Substitutions in a minibinder against a Pelagibacterium LPS-assembly lipoprotein

The starting design was a 68-residue minibinder with two helices, modelled lying across strands and helices of an LPS-assembly lipoprotein from Pelagibacterium. No affinity measurements underlie this account; all structures and outcomes are predictions.

Target sequence, possibly one domain of the protein: MSLPSLNRRHVLFGLGAALGTFALPGCTLTPVYSDRGAAAQRLNLRYAAPNSRLEQVFYQTLSARAGATRNHDAPELSVSIAISESRIGLTTVSTPLTEYQIVAAANYQVRRGDEVLVSGRRTATGGYQRSGQLVANDAAKSDAEERVVRALAETVRLALVAELSAP

Starting binder sequence: SIPQQIRMTIQIMKETEEKIRQLIRQLRENKNDPELQAQLRQQLRRNERIMRQLIEYLEKLIEKLAAQ

Predicted structure:
């Protein structure tokens, strides 16, 4: 008859090989969504009008978790995004593709009227590859830019939660 | 404490961002050295994984602080 499956019981116990994350303080804490946790991540911000598609992606990504308000007394987040890319060479010798790395930088401010409450600069990076197909290359670049800007928005969101939630 | 861990995590993220930028510059400056290119790409991918882990860890620290 068929072989007994090893993956049910032995694989589950084999996961007990402690990764470095289990050595961290508070390992195995029950993840809990709490009203305080969700509320603490909402920032009660207004957002500036985007000046580009990537700024729109940034605001949409950040506000999806941080929330938004129309209260004009609330502070306003604005961002300026600079994109650069670098050709960083070939990926293999035998079947070469040209590799590009995108760097996105966000300069951001949270303002109430003329007062700057928080400002900062963060960066995120990501790669894509080019072939001889121009349409595929444009799509790969655009996808990489949006992916990098979404990662940038998440990084800025977490930094803002840490800075604005301080008593 | 959790606030100290948050500050330390943010500092390590900034240092990792700088390391990634340095690796990208080195890749650009050393295009004609395939062995060095392979080493630098491996380091770049490793540091990008570290950044993703730091972001996840920071989010958990913030959630833990808020639950207190």
């Amino acid at each position: 008859m068929s072989l007994p499956s090893l993956n049910r019981r032995h694989v589950l116990f084999g996961l007990g090989a402690a990764l470095g994350t289990f050595a961290l303080p508070g390992c195995t804490l029950t993840p809990v969504y709490s009203d305080r946790g969700a509320a603490a991540q909402r920032l009660n911000l207004r957002y500036a009008a985007p000046n580009s598609r990537l700024e729109q992606v940034f605001y949409q990504t950040l506000s999806a978790r941080a929330g938004a308000t129309r209260n004009h007394d609330a502070p306003e987040l604005s961002v300026s995004i600079a994109i650069s890319e670098s050709r960083i060479g070939l990926t293999t010798v035998s079947t070469p593709l040209t590799e590009y790395q995108i760097v996105a930088a966000a300069n951001y401010q949270v303002r109430r009227g003329d007062e700057v409450l928080v400002s900062g600069r963060r960066t995120a990076t990501g790669g894509y590859q080019r072939s001889g197909q121009l349409v595929a290359n444009d799509a790969a670049k655009s996808d990489a830019e949006e992916r990098v800007v979404r990662a940038l928005a998440e990084t800025v969101r977490l930094a803002l939660v840490a800075e604005l939630s301080a008593p | 404490s959790i606030p100290q861990q948050i500050r330390m995590t943010i500092q390590i993220m900034k240092e990792t961002e700088e390391k990634i930028r340095q690796l990208i510059r080195q890749l650009r400056e050393n295009k004609n050295d395939p062995e060095l290119q392979a080493q630098l790409r491996q380091q770049l991918r490793r540091n990008e994984r570290i950044m993703r882990q730091l972001i996840e860890y920071l989010e958990k620290l913030i959630e833990k602080l808020a639950a207190q």

The binder's first helix lay along the target's strands, reaching Ser86, Ile88, Gln101, Arg122, Thr123 and Thr125. Its second helix ran from those strands to a helical surface bearing the target's Arg65, Arg157, Leu158 and Val161. Each candidate was made from, and compared with, the best design so far, called the incumbent.

The first candidate combined Leu58Ile and Glu59Gln in the second helix. Both original residues rested against the target's Leu158, and Glu59 formed salt bridges with its Arg65 and Arg157, close to its like-charged Glu154. The predicted call was far worse. Both replacements still met Leu158, and Gln59 traded the salt bridges for a hydrogen bond to Glu154. Either the lost charge or isoleucine's different shape could have been responsible.

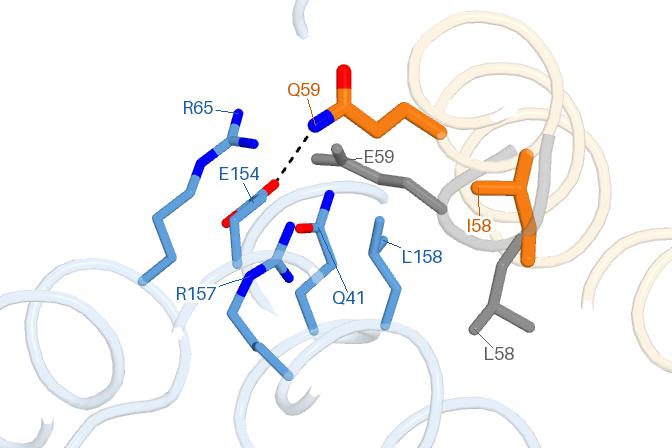
Leu58Ile and Glu59Gln near the target's Arg65, Glu154, Arg157 and Leu158, with old side chains gray, new ones orange and target residues blue. Each close-up shows one of several predicted models, with close polar atoms joined by dashes; only those that persist from model to model count as bonds in the text.

Leu44Thr and Ala66Glu altered two second-helix residues that only grazed the target, the first at Gln101 and the second at Arg36 and Ala40. This candidate was a far weaker predicted hit than the incumbent. It had no reliable pose, so neither substitution could be singled out.

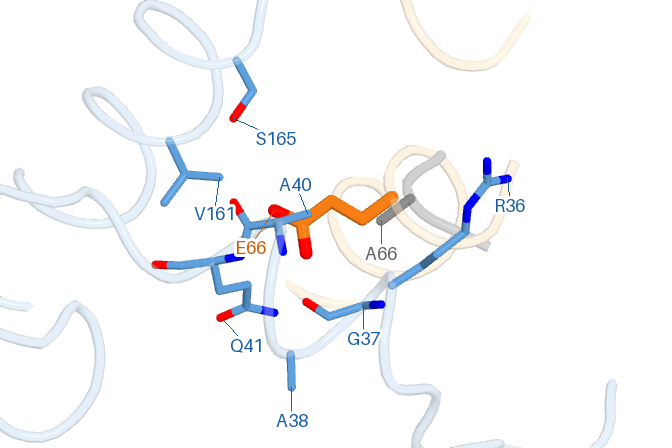
Ala66Glu, superposed on the incumbent's pose, near the target's Arg36, Ala40, Gln41 and Val161.

Ile24Val shortened a first-helix side chain that lay against the target's Gln101 and Thr125. The substitution was predicted to make the design bind about as before, and was not kept. Val24 met the target's Val103 instead, suggesting that this strand surface could accommodate either branched hydrophobic residue.

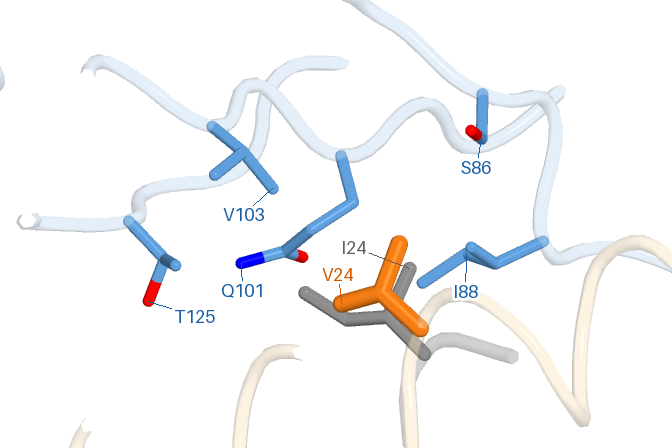
Ile24Val beside the target's Gln101, Val103 and Thr125.

Glu17Leu and Leu27Ala came together in the first helix, where Glu17 formed a salt bridge with the target's Arg122 and Leu27 leaned on its Ile88. With both in place, the binder was expected to bind far worse. No dependable pose emerged. Losing a charge pair and a hydrophobic contact at once may have loosened the helix at two points.

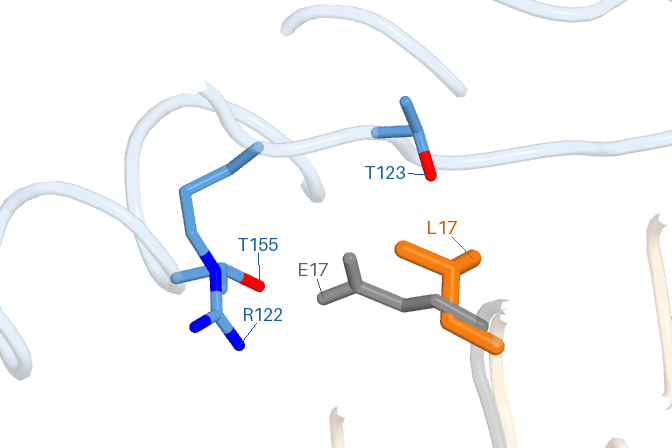
Glu17Leu, superposed on the incumbent's pose, near the target's Arg122, Thr123 and Thr155.

Leu27Trp placed a large aromatic ring where leucine had met the target's Ile88. The computed verdict was far worse, and the complex could not be modelled with confidence. Tryptophan is also hydrophobic, so its bulk and rigidity were the likelier difficulty.

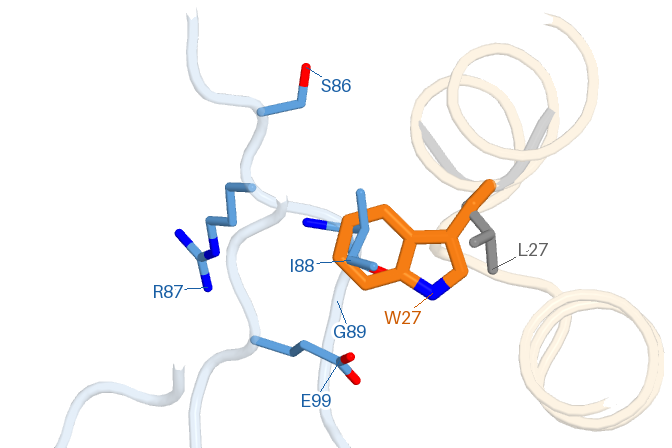
Leu27Trp, superposed on the incumbent's pose, near the target's Ser86, Arg87, Ile88 and Glu99.

Glu48Ser shortened a second-helix residue that hydrogen-bonded to the target's Gln101 and Thr125. The result was a weaker predicted hit than the incumbent. The binder took a different pose, in which Ser48 had no lasting target contact. Serine can form hydrogen bonds, but probably could not reach these partners.

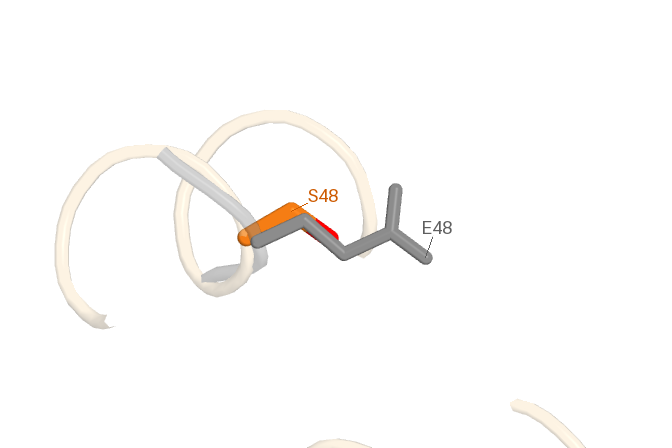
Glu48Ser in superposed designs, with no target residue near enough to draw.

Leu44Val changed only the second-helix leucine that brushed the target's Gln101. It was predicted to make the design bind far worse, and no reliable pose was found. So light a contact did not explain the loss. Valine and the threonine tried earlier both branch next to the backbone and favor helices less than leucine does, so the cause may have lain within the binder.

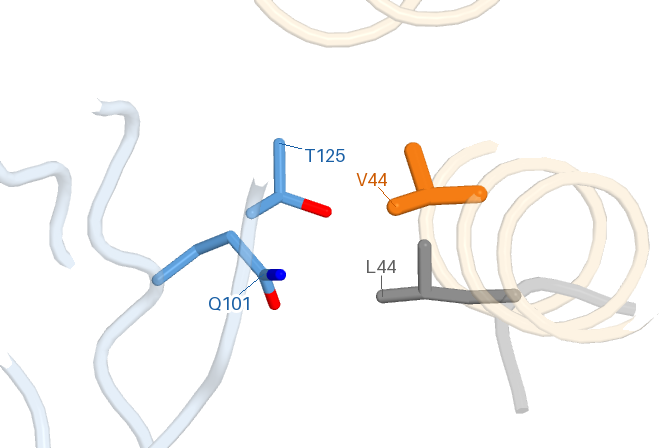
Leu44Val near the target's Gln101 and Thr125.

Glu48Leu and Glu63Ala removed two acids from the second helix, one bonded to the target's Gln101 and Thr125 and the other only skimming its Gln41. With this pair, the binder was expected to bind worse. The pose changed, and neither replacement held a contact. Leucine's inability to hydrogen-bond was a plausible cause, although Glu63Ala may have contributed.

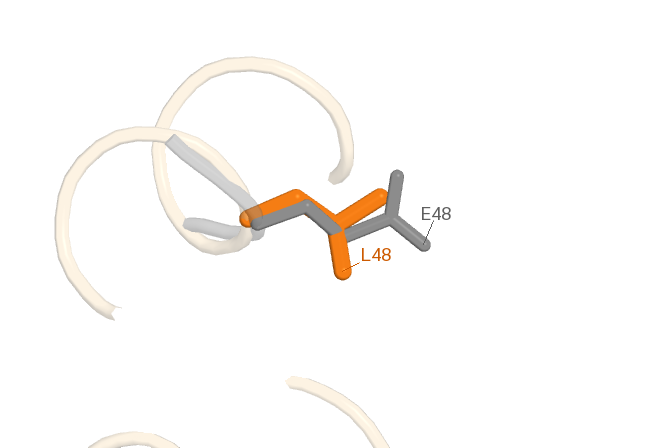
Glu48Leu in superposed designs, with no target residue near enough to draw.

Ala66Phe enlarged a residue near the end of the second helix that scarcely reached the target's Arg36 and Ala40. The predicted call was better, and this candidate became the incumbent. Phe66 nestled against the target's Ala40, Gln41, Val161 and Ser165, while the binder's Ile62 gained contact with Gln41. The ring probably filled space between target helices that alanine had left empty.

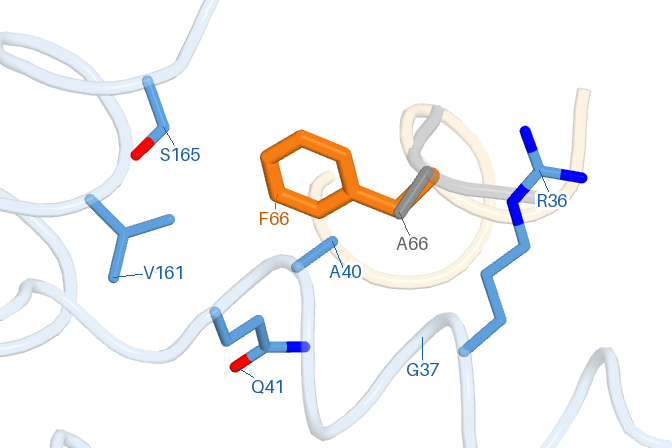
Ala66Phe among the target's Ala40, Gln41, Val161 and Ser165.

Arg21Lys and Lys31Ile followed. In the first helix, Arg21 touched the target's Val103 and hydrogen-bonded to its Thr123; in the binder's loop, Lys31 sat near the like-charged target Arg87. The candidate was a stronger predicted hit than the incumbent, and both substitutions were carried forward. Lys21 stayed against Val103 and Thr123 without the hydrogen bond, while Ile31 lay on the target's Arg87, Ile88 and Gly89. Exchanging repulsion for nonpolar contact at position 31 was a plausible benefit, but neither substitution was tested alone.

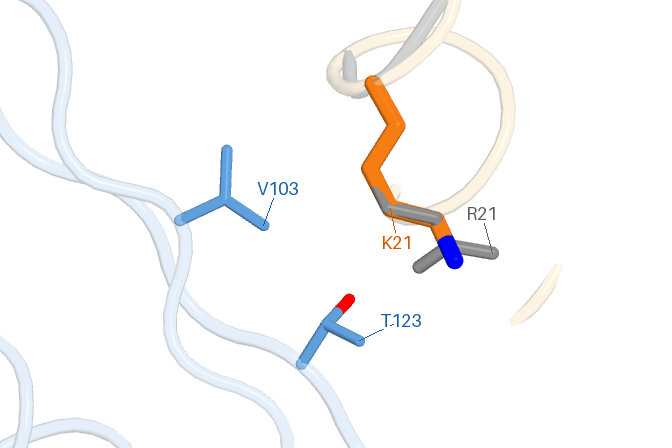
Arg21Lys in superposed designs, beside the target's Val103 and Thr123.

Glu59Ala and Lys60Gln neutralized neighbors in the second helix. Glu59 paired with the target's Arg65 and Arg157, and Lys60 touched its Phe22. The substitutions were predicted to leave binding about the same, and were not kept. Ala59 retained contact with the target's Leu158, while Gln60 only brushed Phe22. The salt bridges thus appeared dispensable, perhaps because repulsion from the target's Glu154 offset them. This cast suspicion on Leu58Ile in the first candidate, without isolating it.

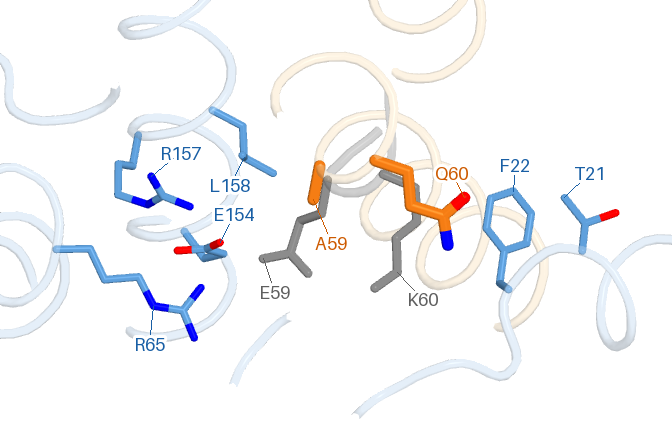
Glu59Ala and Lys60Gln near the target's Phe22, Arg65, Glu154, Arg157 and Leu158.

Ile10Ala and Leu54Gly trimmed a hydrophobic residue in each helix. Ile10 hardly reached the target's Arg122 and Ala162, and Leu54 just grazed its Val11. With both in place, the binder was expected to bind far worse, and its pose was uncertain. These faint contacts offered little explanation. Removing bulk and putting flexible glycine into a helix may have destabilized the binder itself.

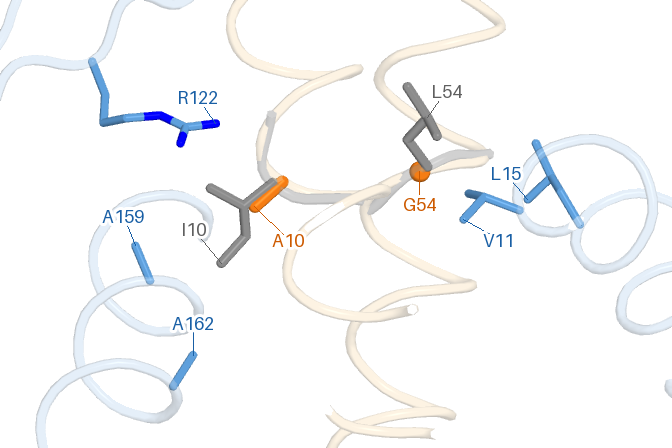
Ile10Ala and Leu54Gly, superposed on the incumbent's pose, near the target's Val11, Arg122 and Ala162.

Glu48Gln exchanged an acid for an amide at a second-helix position that, in the incumbent, only lightly touched the target's Gln101 and Thr125. The computed verdict was better, and the substitution joined the incumbent. Gln48 hydrogen-bonded to both residues. Glutamine has the reach that serine lacked and the polarity that leucine lacked; unlike glutamate, it is neutral and can donate hydrogen bonds, which probably suited these uncharged partners.

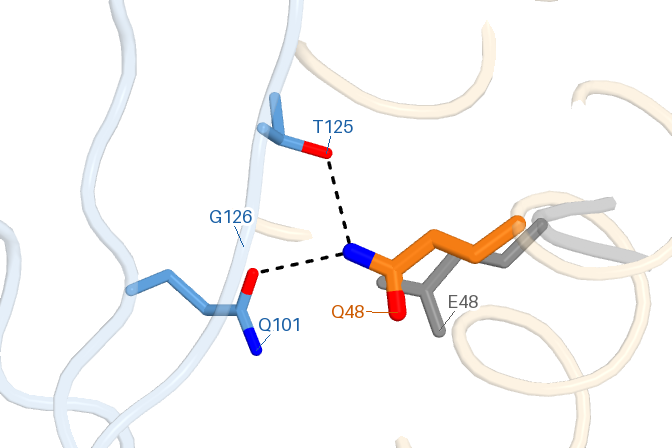
Glu48Gln beside the target's Gln101, Thr125 and Gly126.

Glu17Val replaced a first-helix residue that now both paired with the target's Arg122 and hydrogen-bonded to the side chain and backbone of its Thr123. This was a far weaker predicted hit than the incumbent. The binder adopted another pose, with no steady contact from Val17. A nonpolar side chain could supply none of those bonds, which had probably helped position the helix.

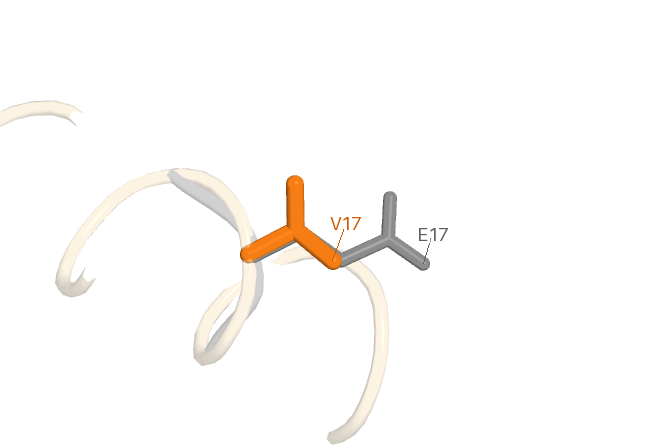
Glu17Val in superposed designs, with no target residue near enough to draw.

Leu27Met revisited the first-helix contact with the target's Ile88. It was predicted to make the design bind much as before, and leucine was retained. Met27 preserved the contact, presumably because methionine, unlike tryptophan, is flexible and close to leucine in size.

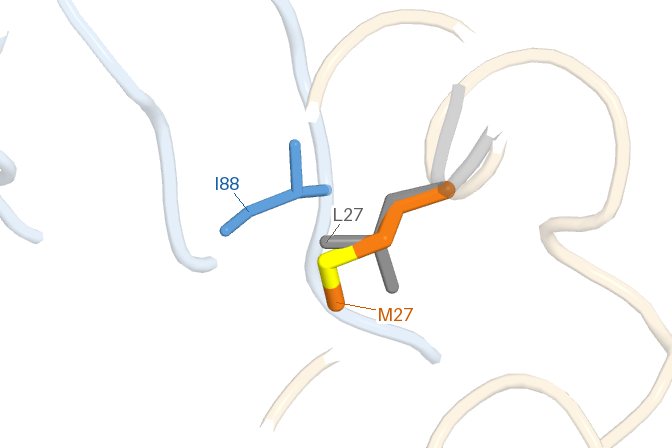
Leu27Met in superposed designs, beside the target's Ile88.

Glu17Asp kept the negative charge facing the target's Arg122 and Thr123 but shortened the side chain by one carbon. With it in place, the binder was expected to bind far worse. The pose shifted, and Asp17 kept a hydrogen bond to Thr123 while losing the salt bridge and the backbone bond. Charge alone seemed insufficient without glutamate's reach.

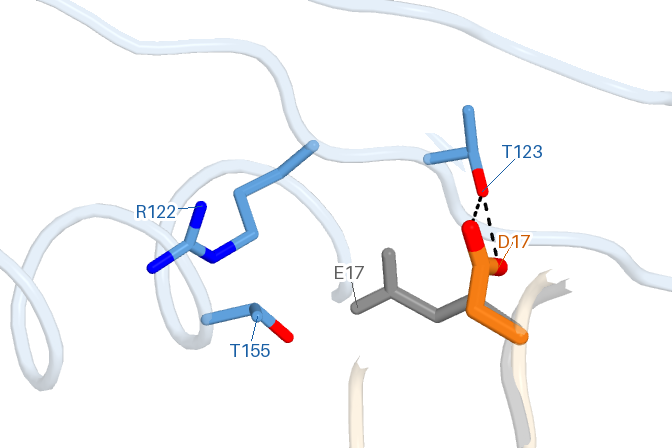
Glu17Asp near the target's Arg122, Thr123 and Thr155.

Tyr57Arg changed a second-helix residue that had no persistent contact with the target. The predicted call was little difference, and the incumbent stood. Arg57 also made no steady contact, consistent with a position outside the interface.

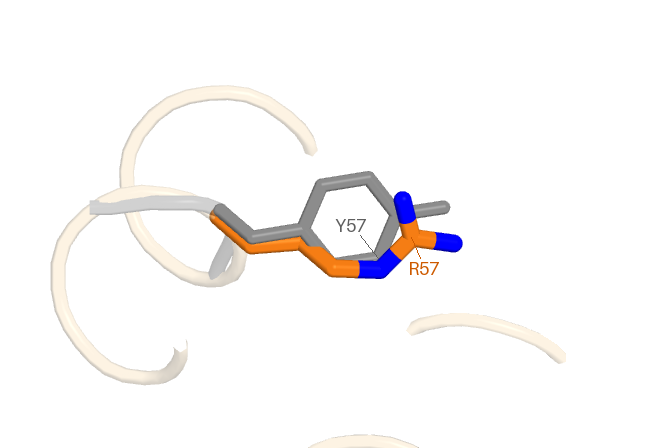
Tyr57Arg, with no target residue near enough to draw.

Leu58Glu introduced a charge where the second helix rested on the target's Leu158. The candidate was a weaker predicted hit than the incumbent and was set aside. Glu58 left Leu158 for a salt bridge with the target's Arg122, while the binder's Glu17 switched from Arg122 to the target's Arg121. The new bridge apparently cost a hydrophobic contact and displaced an existing charge pair.

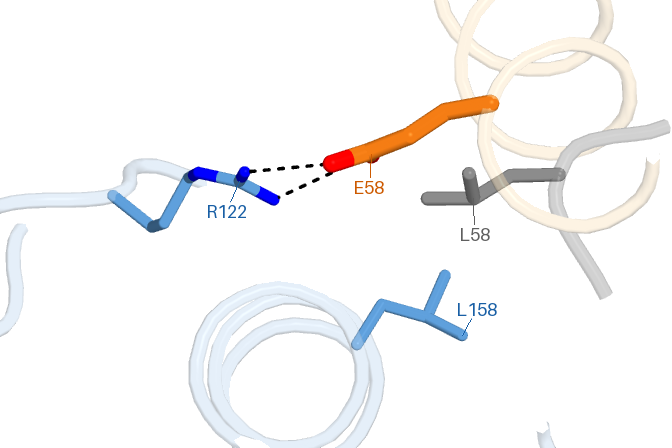
Leu58Glu near the target's Arg122 and Leu158.

The best design overall carried Arg21Lys, Lys31Ile, Glu48Gln and Ala66Phe. It was predicted to bind far better than the starting design, with a confidently modelled interface.

Final binder sequence: SIPQQIRMTIQIMKETEEKIKQLIRQLRENINDPELQAQLRQQLRRNQRIMRQLIEYLEKLIEKLFAQ

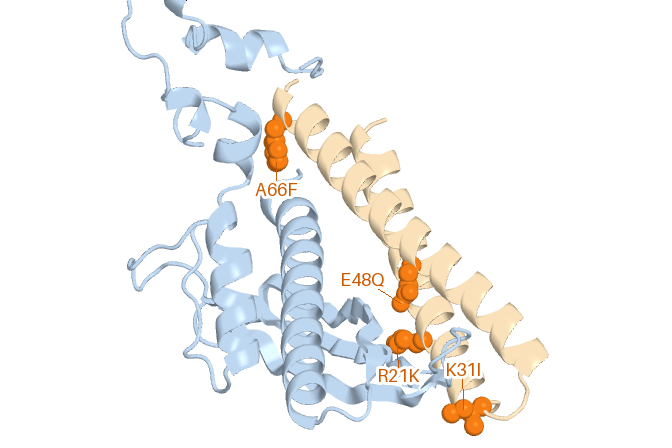
The final complex, with the target pale blue, the binder pale orange and side chains that differ from the start as orange spheres.

Against this target, the predictions favored precisely sized polar residues along the strands: glutamate at binder position 17 for the target's Arg122 and Thr123, and glutamine at 48 for its Gln101 and Thr125. They favored medium hydrophobic residues at binder positions 24 and 27, leucine at 58 against the target's Leu158, and phenylalanine at 66 between target helices. Isoleucine at 31, beside the target's Arg87, was favored jointly with lysine at 21. The binder's Arg28 and Arg41 also bonded to the target but were never varied, while position 57 and the salt bridges from 59 appeared to matter little.

The predictions disfavored shorter or nonpolar residues at binder positions 17 and 48, tryptophan at 27 and an acid at 58. They also argued against replacing Leu44 with valine or trimming Ile10 and Leu54 together, even though these binder residues made little contact with the target.